Designing a nanobody against a Bifidobacterium helix-turn-helix protein

The target is a helix-turn-helix motif containing protein from Bifidobacterium, possibly one domain of it. The site spans helical residues D19–L21, R27, D44, N45, L47–I49, D51 and A52, and loop residues G22–T24, S42 and R54.

Target: MGLRELRLKRGLTQQQLADRLGVTRQRIAAIETGQRPIGGVSLDNALAICDALRVSNPRKLLDDAPSPQGD

Starting nanobody, the first lead: QVQLQESGGGLVQAGDSLRLSCAASGRGFSIYNMGWFRQAPGKEREFVAGIRSRDGSTHYADFVKGRFTISRDNVKNTVYLQMNSLKPEDTAVYYCAAQYPLAETFPERYFLYWGQGTQVTVSS

Computed backbone of the complex, before any changes:
Amino acid sequence: MGLRELRLKRGLTQQQLADRLGVTRQRIAAIETGQRPIGGVSLDNALAICDALRVSNPRKLLDDAPSPQGD
Amino acid sequence: QVQLQESGGGLVQAGDSLRLSCAASGRGFSIYNMGWFRQAPGKEREFVAGIRSRDGSTHYADFVKGRFTISRDNVKNTVYLQMNSLKPEDTAVYYCAAQYPLAETFPERYFLYWGQGTQVTVSS
Repeated sequence: MGLRELRLKRGLTQQQLADRLGVTRQRIAAIETGQRPIGGVSLDNALAICDALRVSNPRKLLDDAPSPQGD
Repeated sequence: QVQLQESGGGLVQAGDSLRLSCAASGRGFSIYNMGWFRQAPGKEREFVAGIRSRDGSTHYADFVKGRFTISRDNVKNTVYLQMNSLKPEDTAVYYCAAQYPLAETFPERYFLYWGQGTQVTVSS
């Protein structure tokens, strides 16, 4: 389950998550599209993202977002 | 989750100094960037000072530059605002706030956790 799905489970827009984390909406969008790989963020940043999404298992950030063709 | 409580406000005369404290409870105080904001009656809340967790660097609003100093003590889980040369225009409720370490700037919308505020009144 990737960042987009985790965000949507919390009912957050990209802008709302961006504001919680103190980053631009464009950074959130870039992570969700894969333009900025989530696996390249620092440990501190990954833990902050998990905290903002109330996710205990950071591995859930590494799952790909669902695609239209299904996988 | 961090809970914040300000203290040290009060009534002082112009030219006086005052030190505000912000006690944090909960886990992880040392990872948050911290800031002070203020709100005068009938006005929007405005940024006063910020301090980053990563390197301790500080930033100040133009109106307080040179008069106020923000500092933090990660052992005591406390943030301070030293306010010198107070003016009647500094009269406001002062709020302590916290943001995640990812934040690189201090706009109000980037602060997730807020204290209840402490009143500072500066008389002529």

All structures and binding outcomes here are computed, and none comes from an assay. Numbering is sequential along each chain, and residues belong to the nanobody unless assigned to the target.

1. Problem: Y110F alters a CDR3 tyrosine resting on target D19 and G22. Does predicted binding drop? Solution: No, it holds steady, and the lead stays. F110 keeps only the G22 contact, suggesting that the hydroxyl is dispensable.

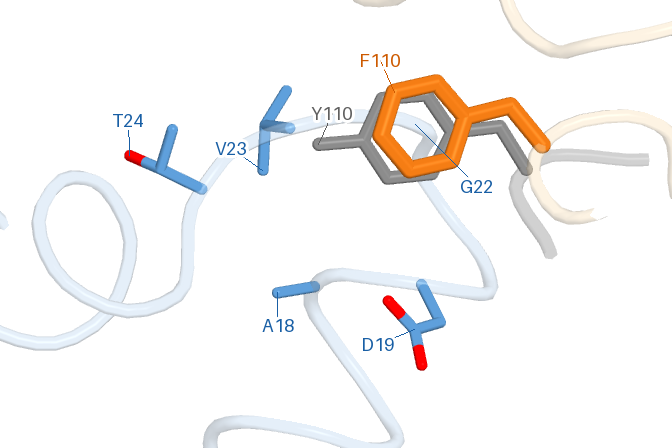
Y110F near target D19 and G22, with the old side chain gray, the new one orange and target residues blue. Each close-up shows one of several predicted models, with close polar atoms joined by dashes; the text follows the consensus of the predictions, so the two can differ.

2. Problem: In CDR3, L102 lies against target L21, V23 and N45, and A103 against target G22. True or false: L102I with A103F would favor predicted binding. Solution: False; it would disfavor binding. No reliable pose emerges. Branching near the backbone at 102 or bulk at 103 may crowd the surface.

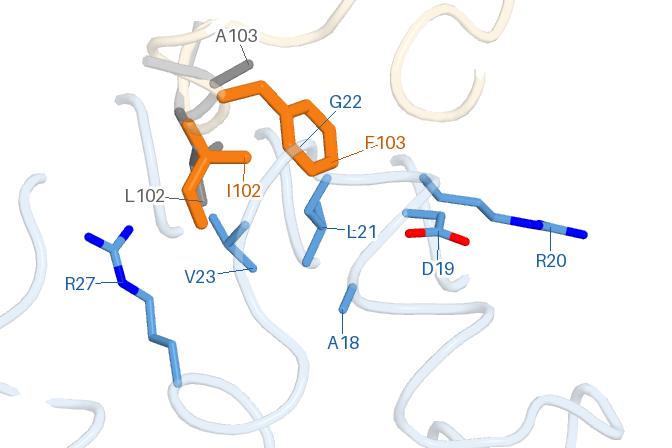
L102I and A103F, laid onto the earlier pose, near target L21, G22 and V23.

3. Problem: Y100D and Y110P replace two CDR3 tyrosines. Y100 covers target R20, L21, A48, D51 and A52 and hydrogen-bonds to D51, while Y110 meets target D19 and G22. Is the predicted binder stronger or weaker? Solution: Weaker, with uncertain placement. Both rings are gone, and aspartate may repel target D51.

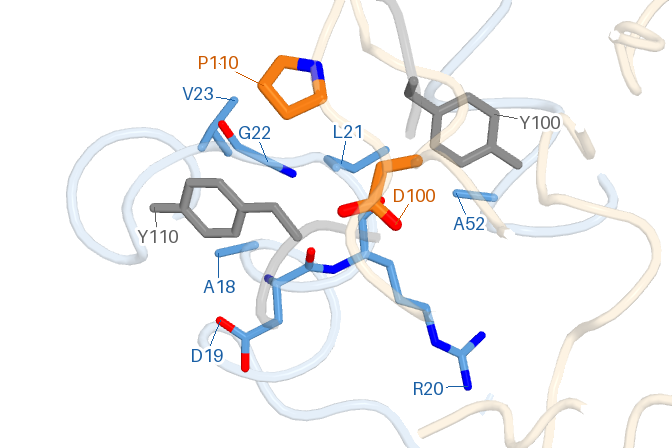
Y100D and Y110P near target D19–V23 and A52.

4. Problem: L102I and A103I change the residues touching target L21, V23 and N45, and G22, respectively. True or false: this design would outperform the current lead. Solution: False, it is predicted to underperform. Its position is unresolved, but adjacent branched side chains may fit poorly here.

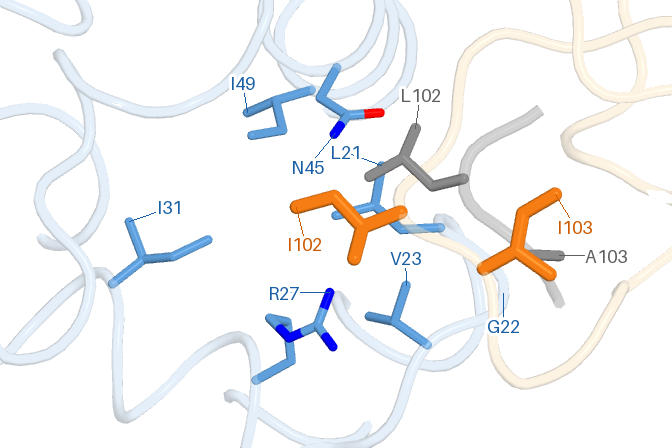
L102I and A103I near target L21, G22, V23 and N45.

5. Problem: Y113D replaces a CDR3 tyrosine that only grazes target D51. Does it outperform the current lead? Solution: No, they are predicted to perform alike, so the lead stays. D113 makes no lasting target contact, and this position seems peripheral.

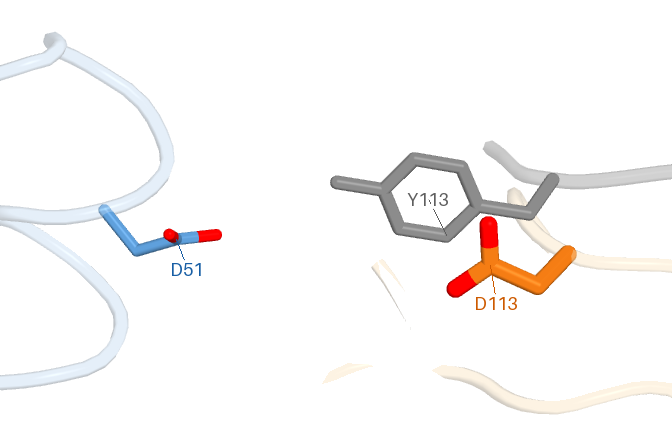
Y113D near target D51.

6. Problem: Y110K puts lysine where the ring meets target D19 and G22. Does predicted binding drop? Solution: Yes, it drops, and the pose is uncertain. Lysine could in principle pair with D19, but a flat ring probably suits the exposed backbone at G22 better.

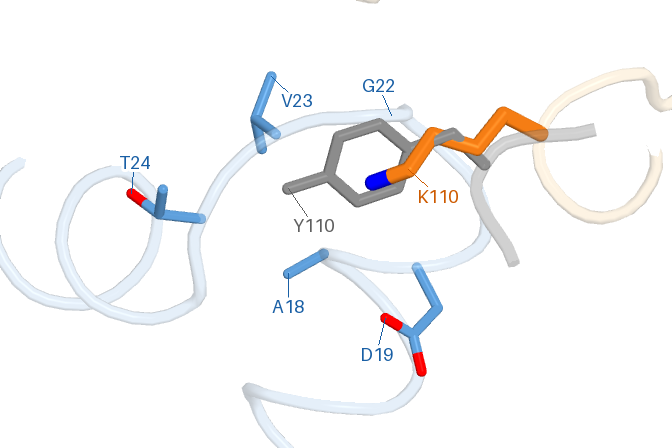
Y110K near target D19 and G22.

7. Problem: Y100V and L112V shrink the tyrosine spanning target R20, L21, A48, D51 and A52 and the CDR3 leucine against target R20. True or false: they would favor predicted binding. Solution: False; they would disfavor it. No dependable pose results. The shorter side chains may fall short of their partners.

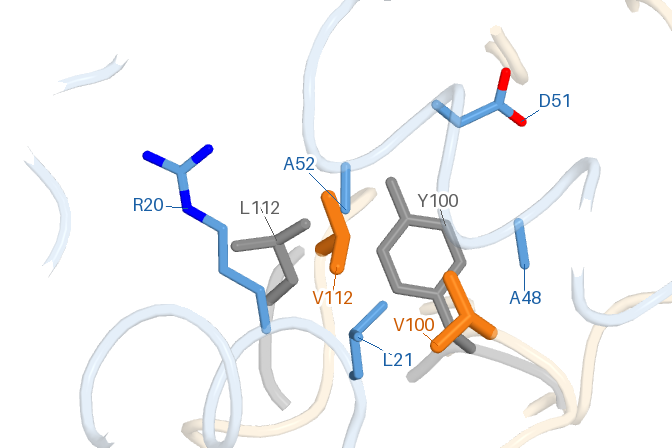
Y100V and L112V near target R20, L21, A48, D51 and A52.

8. Problem: A103S and L112D make the residues against target G22 and R20, respectively, polar. Is the predicted binder stronger or weaker than the current lead? Solution: Weaker. Without a trustworthy pose, the cause is unclear, though burying either polar group could be costly.

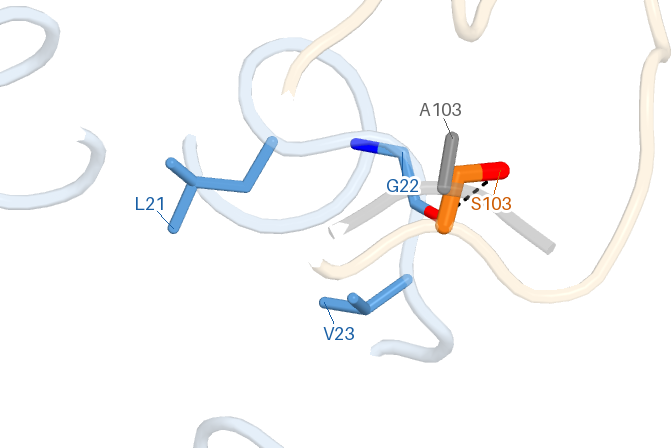
A103S near target L21, G22 and V23.

9. Problem: Y110W enlarges the ring on target D19 and G22, and L112T shortens the side chain on target R20. True or false: this design would outperform the current lead. Solution: True, it is predicted to, and both substitutions carry forward. W110 additionally reaches target V23, and T112 hydrogen-bonds to the backbone of target R20. The framework Q1 backbone and CDR1 Y32 gain hydrogen bonds to target D51. The broader ring, the new bonds or both may be responsible.

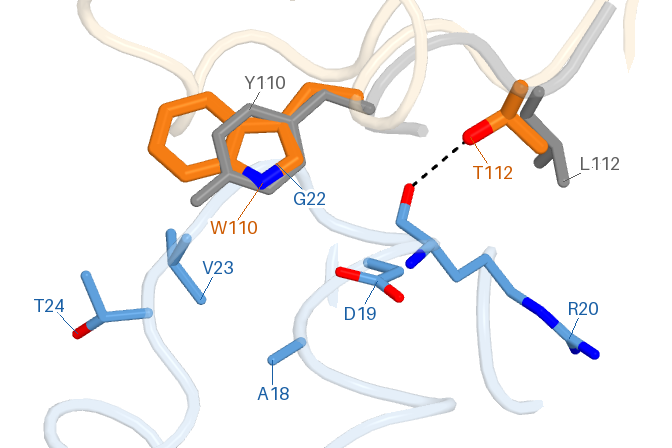
Y110W and L112T near target D19, R20, G22 and V23.

10. Problem: L102 now touches target V23, N45 and I49, and W110 covers target D19, G22 and V23. Does L102Y with W110G outperform the current lead? Solution: No, it is predicted to underperform badly, with no settled pose. Glycine removes the whole ring, and tyrosine may be too large at 102.

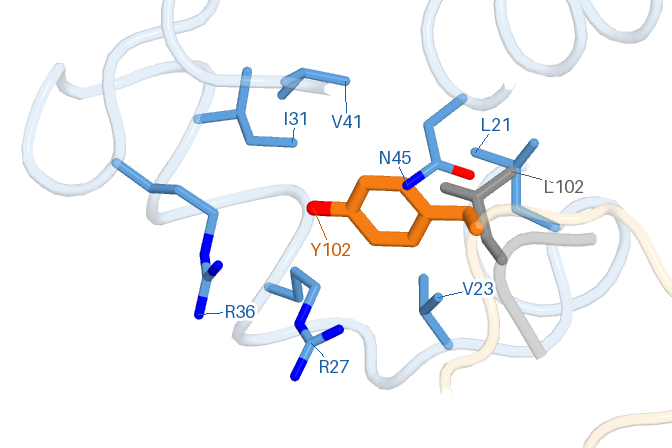
L102Y near target L21, V23, R27 and N45.

11. Problem: P101I replaces a CDR3 proline resting on target A48. Does predicted binding drop? Solution: No, it climbs sharply, making this the current lead. I101 lies against target D44, while the nanobody's I31 in CDR1 gains contact with target A48 and D51. Removing proline's backbone constraint may let both loops settle against this helix.

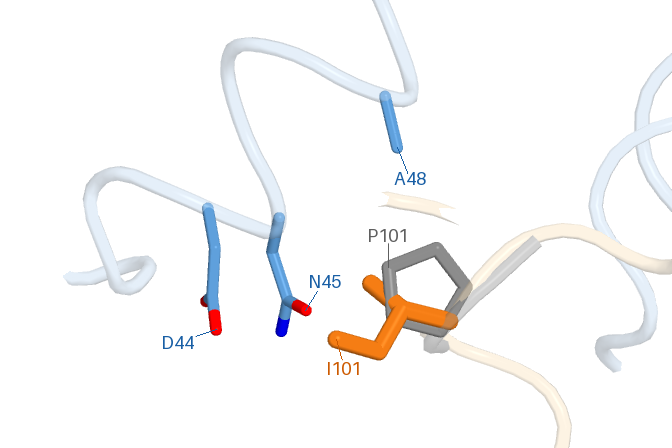
P101I near target D44, N45 and A48.

12. Problem: A103G removes the methyl group that meets target G22. True or false: it would favor predicted binding. Solution: False; it would disfavor binding. G103 only brushes target L21 and G22. A snug contact is probably lost, and the loop may loosen.

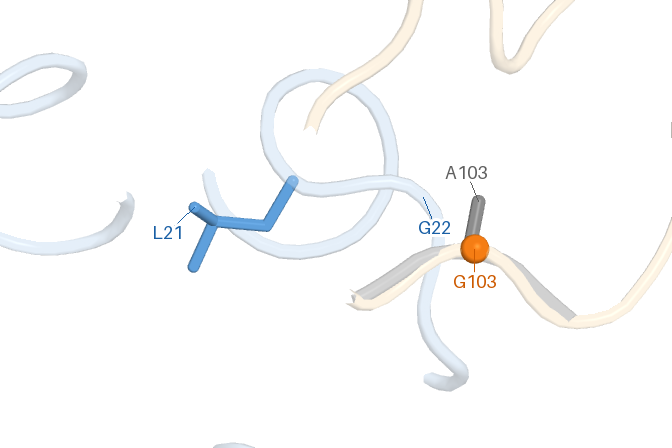
A103G near target L21 and G22.

13. Problem: The nanobody's R54, in CDR2, forms a salt bridge with target D44 and a hydrogen bond to target N45. L102 touches target V23, N45 and I49. Does R54Q with L102N give a stronger or weaker predicted binder? Solution: A much weaker one. Q54 has no stable target contact. N102 touches target L21 and N45 and hydrogen-bonds to the N45 side chain and backbone, while E104 gains a salt bridge with target R27. These gains apparently cannot offset losing both the original charge pair and the nonpolar packing.

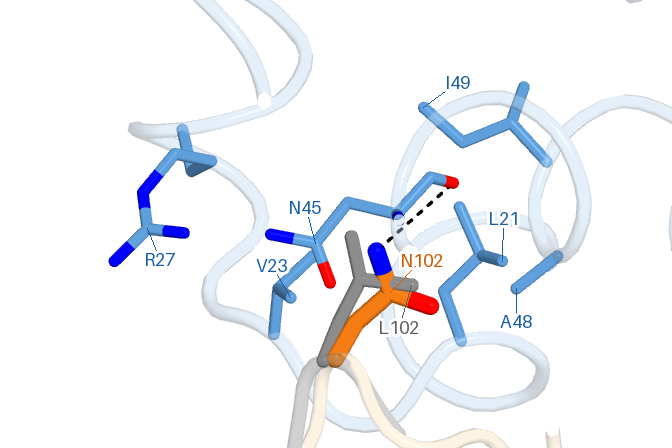
L102N near target L21, V23, N45 and I49.

14. Problem: Y100 spans target R20, L21, A48, D51 and A52, hydrogen-bonding to D51 and the A52 backbone. W110 covers target D19, G22 and V23. True or false: Y100L with W110S would outperform the current lead. Solution: False, it is predicted to fall far short. L100 loses target R20 and both hydrogen bonds, and S110 merely skims the surface. Y32, A103 and Y113 gain contacts, but the nanobody's I31 and T112 lose theirs. The two rings seem hard to replace together.

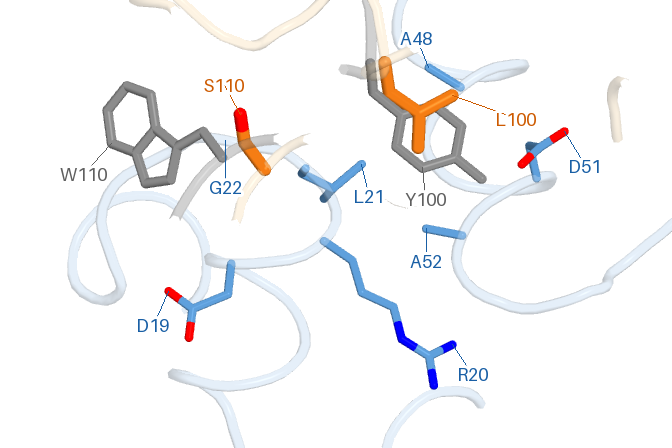
Y100L and W110S near target D19–G22, A48, D51 and A52.

15. Problem: Y113F removes the hydroxyl from the tyrosine grazing target D51. Does it outperform the current lead? Solution: No, predicted binding is about equal, and the lead stays. F113 has no persistent target contact, and the Q1 backbone loses its bond to target D51, so neither interaction appears essential.

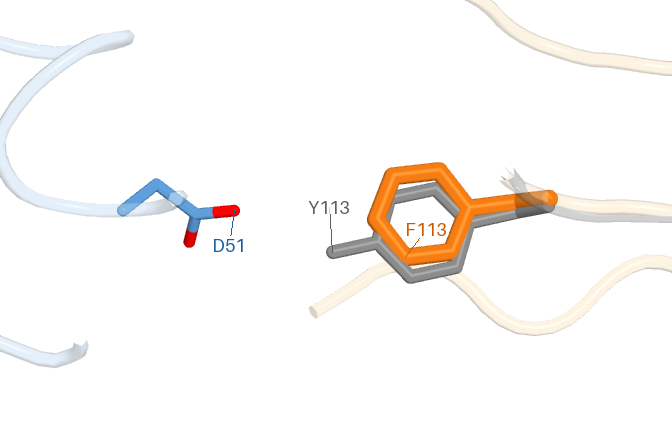
Y113F near target D51.

16. Problem: Y100V alone replaces the tyrosine that spans five target residues and bonds to target D51 and A52. Does predicted binding drop? Solution: Yes, steeply. V100 reaches only target L21 and A48. Y32 and Y113 gain contacts with target D51, but the nanobody's I31, L102 and T112 each lose one elsewhere. Tyrosine's reach and hydroxyl probably anchor the surrounding interface.

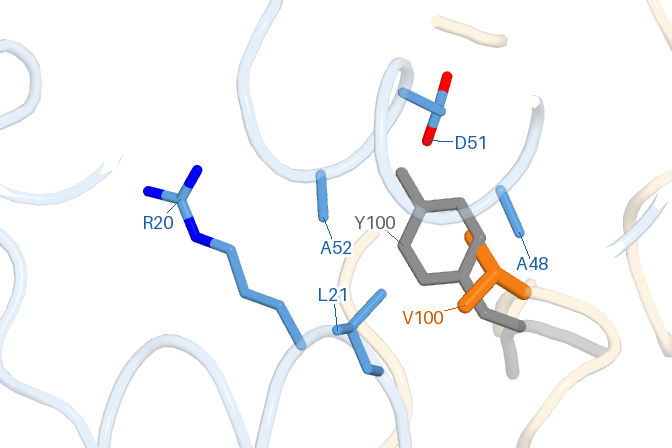
Y100V near target R20, L21, A48, D51 and A52.

The best overall is design 11, combining P101I, Y110W and L112T. It has a confidently modelled interface and is predicted to bind far better than the start.

Final sequence: QVQLQESGGGLVQAGDSLRLSCAASGRGFSIYNMGWFRQAPGKEREFVAGIRSRDGSTHYADFVKGRFTISRDNVKNTVYLQMNSLKPEDTAVYYCAAQYILAETFPERWFTYWGQGTQVTVSS

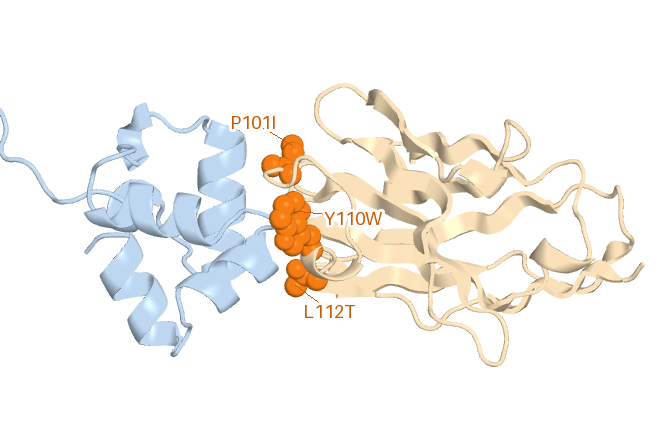
The final complex, with the target pale blue, the nanobody pale orange and changed side chains as orange spheres.

The predictions favor a tyrosine at 100, lying across target R20, L21 and A48 and bonding to target D51 and A52. They favor isoleucine over proline at 101, a small alanine at 103 against target G22, and an aromatic ring at 110. Tryptophan there is favored together with threonine at 112, which bonds to the backbone of target R20.

The best design also keeps leucine at 102 against target V23 and I49, and arginine at 54 opposite target D44, although both were only changed alongside other residues. Its I31 and Y32 add contacts around target D51, while position 113 tolerates change.

The predictions argue against shrinking Y100, removing the ring at 110, putting glycine at 103, enlarging 103 alongside L102I, or trading the arginine and leucine together for neutral polar residues.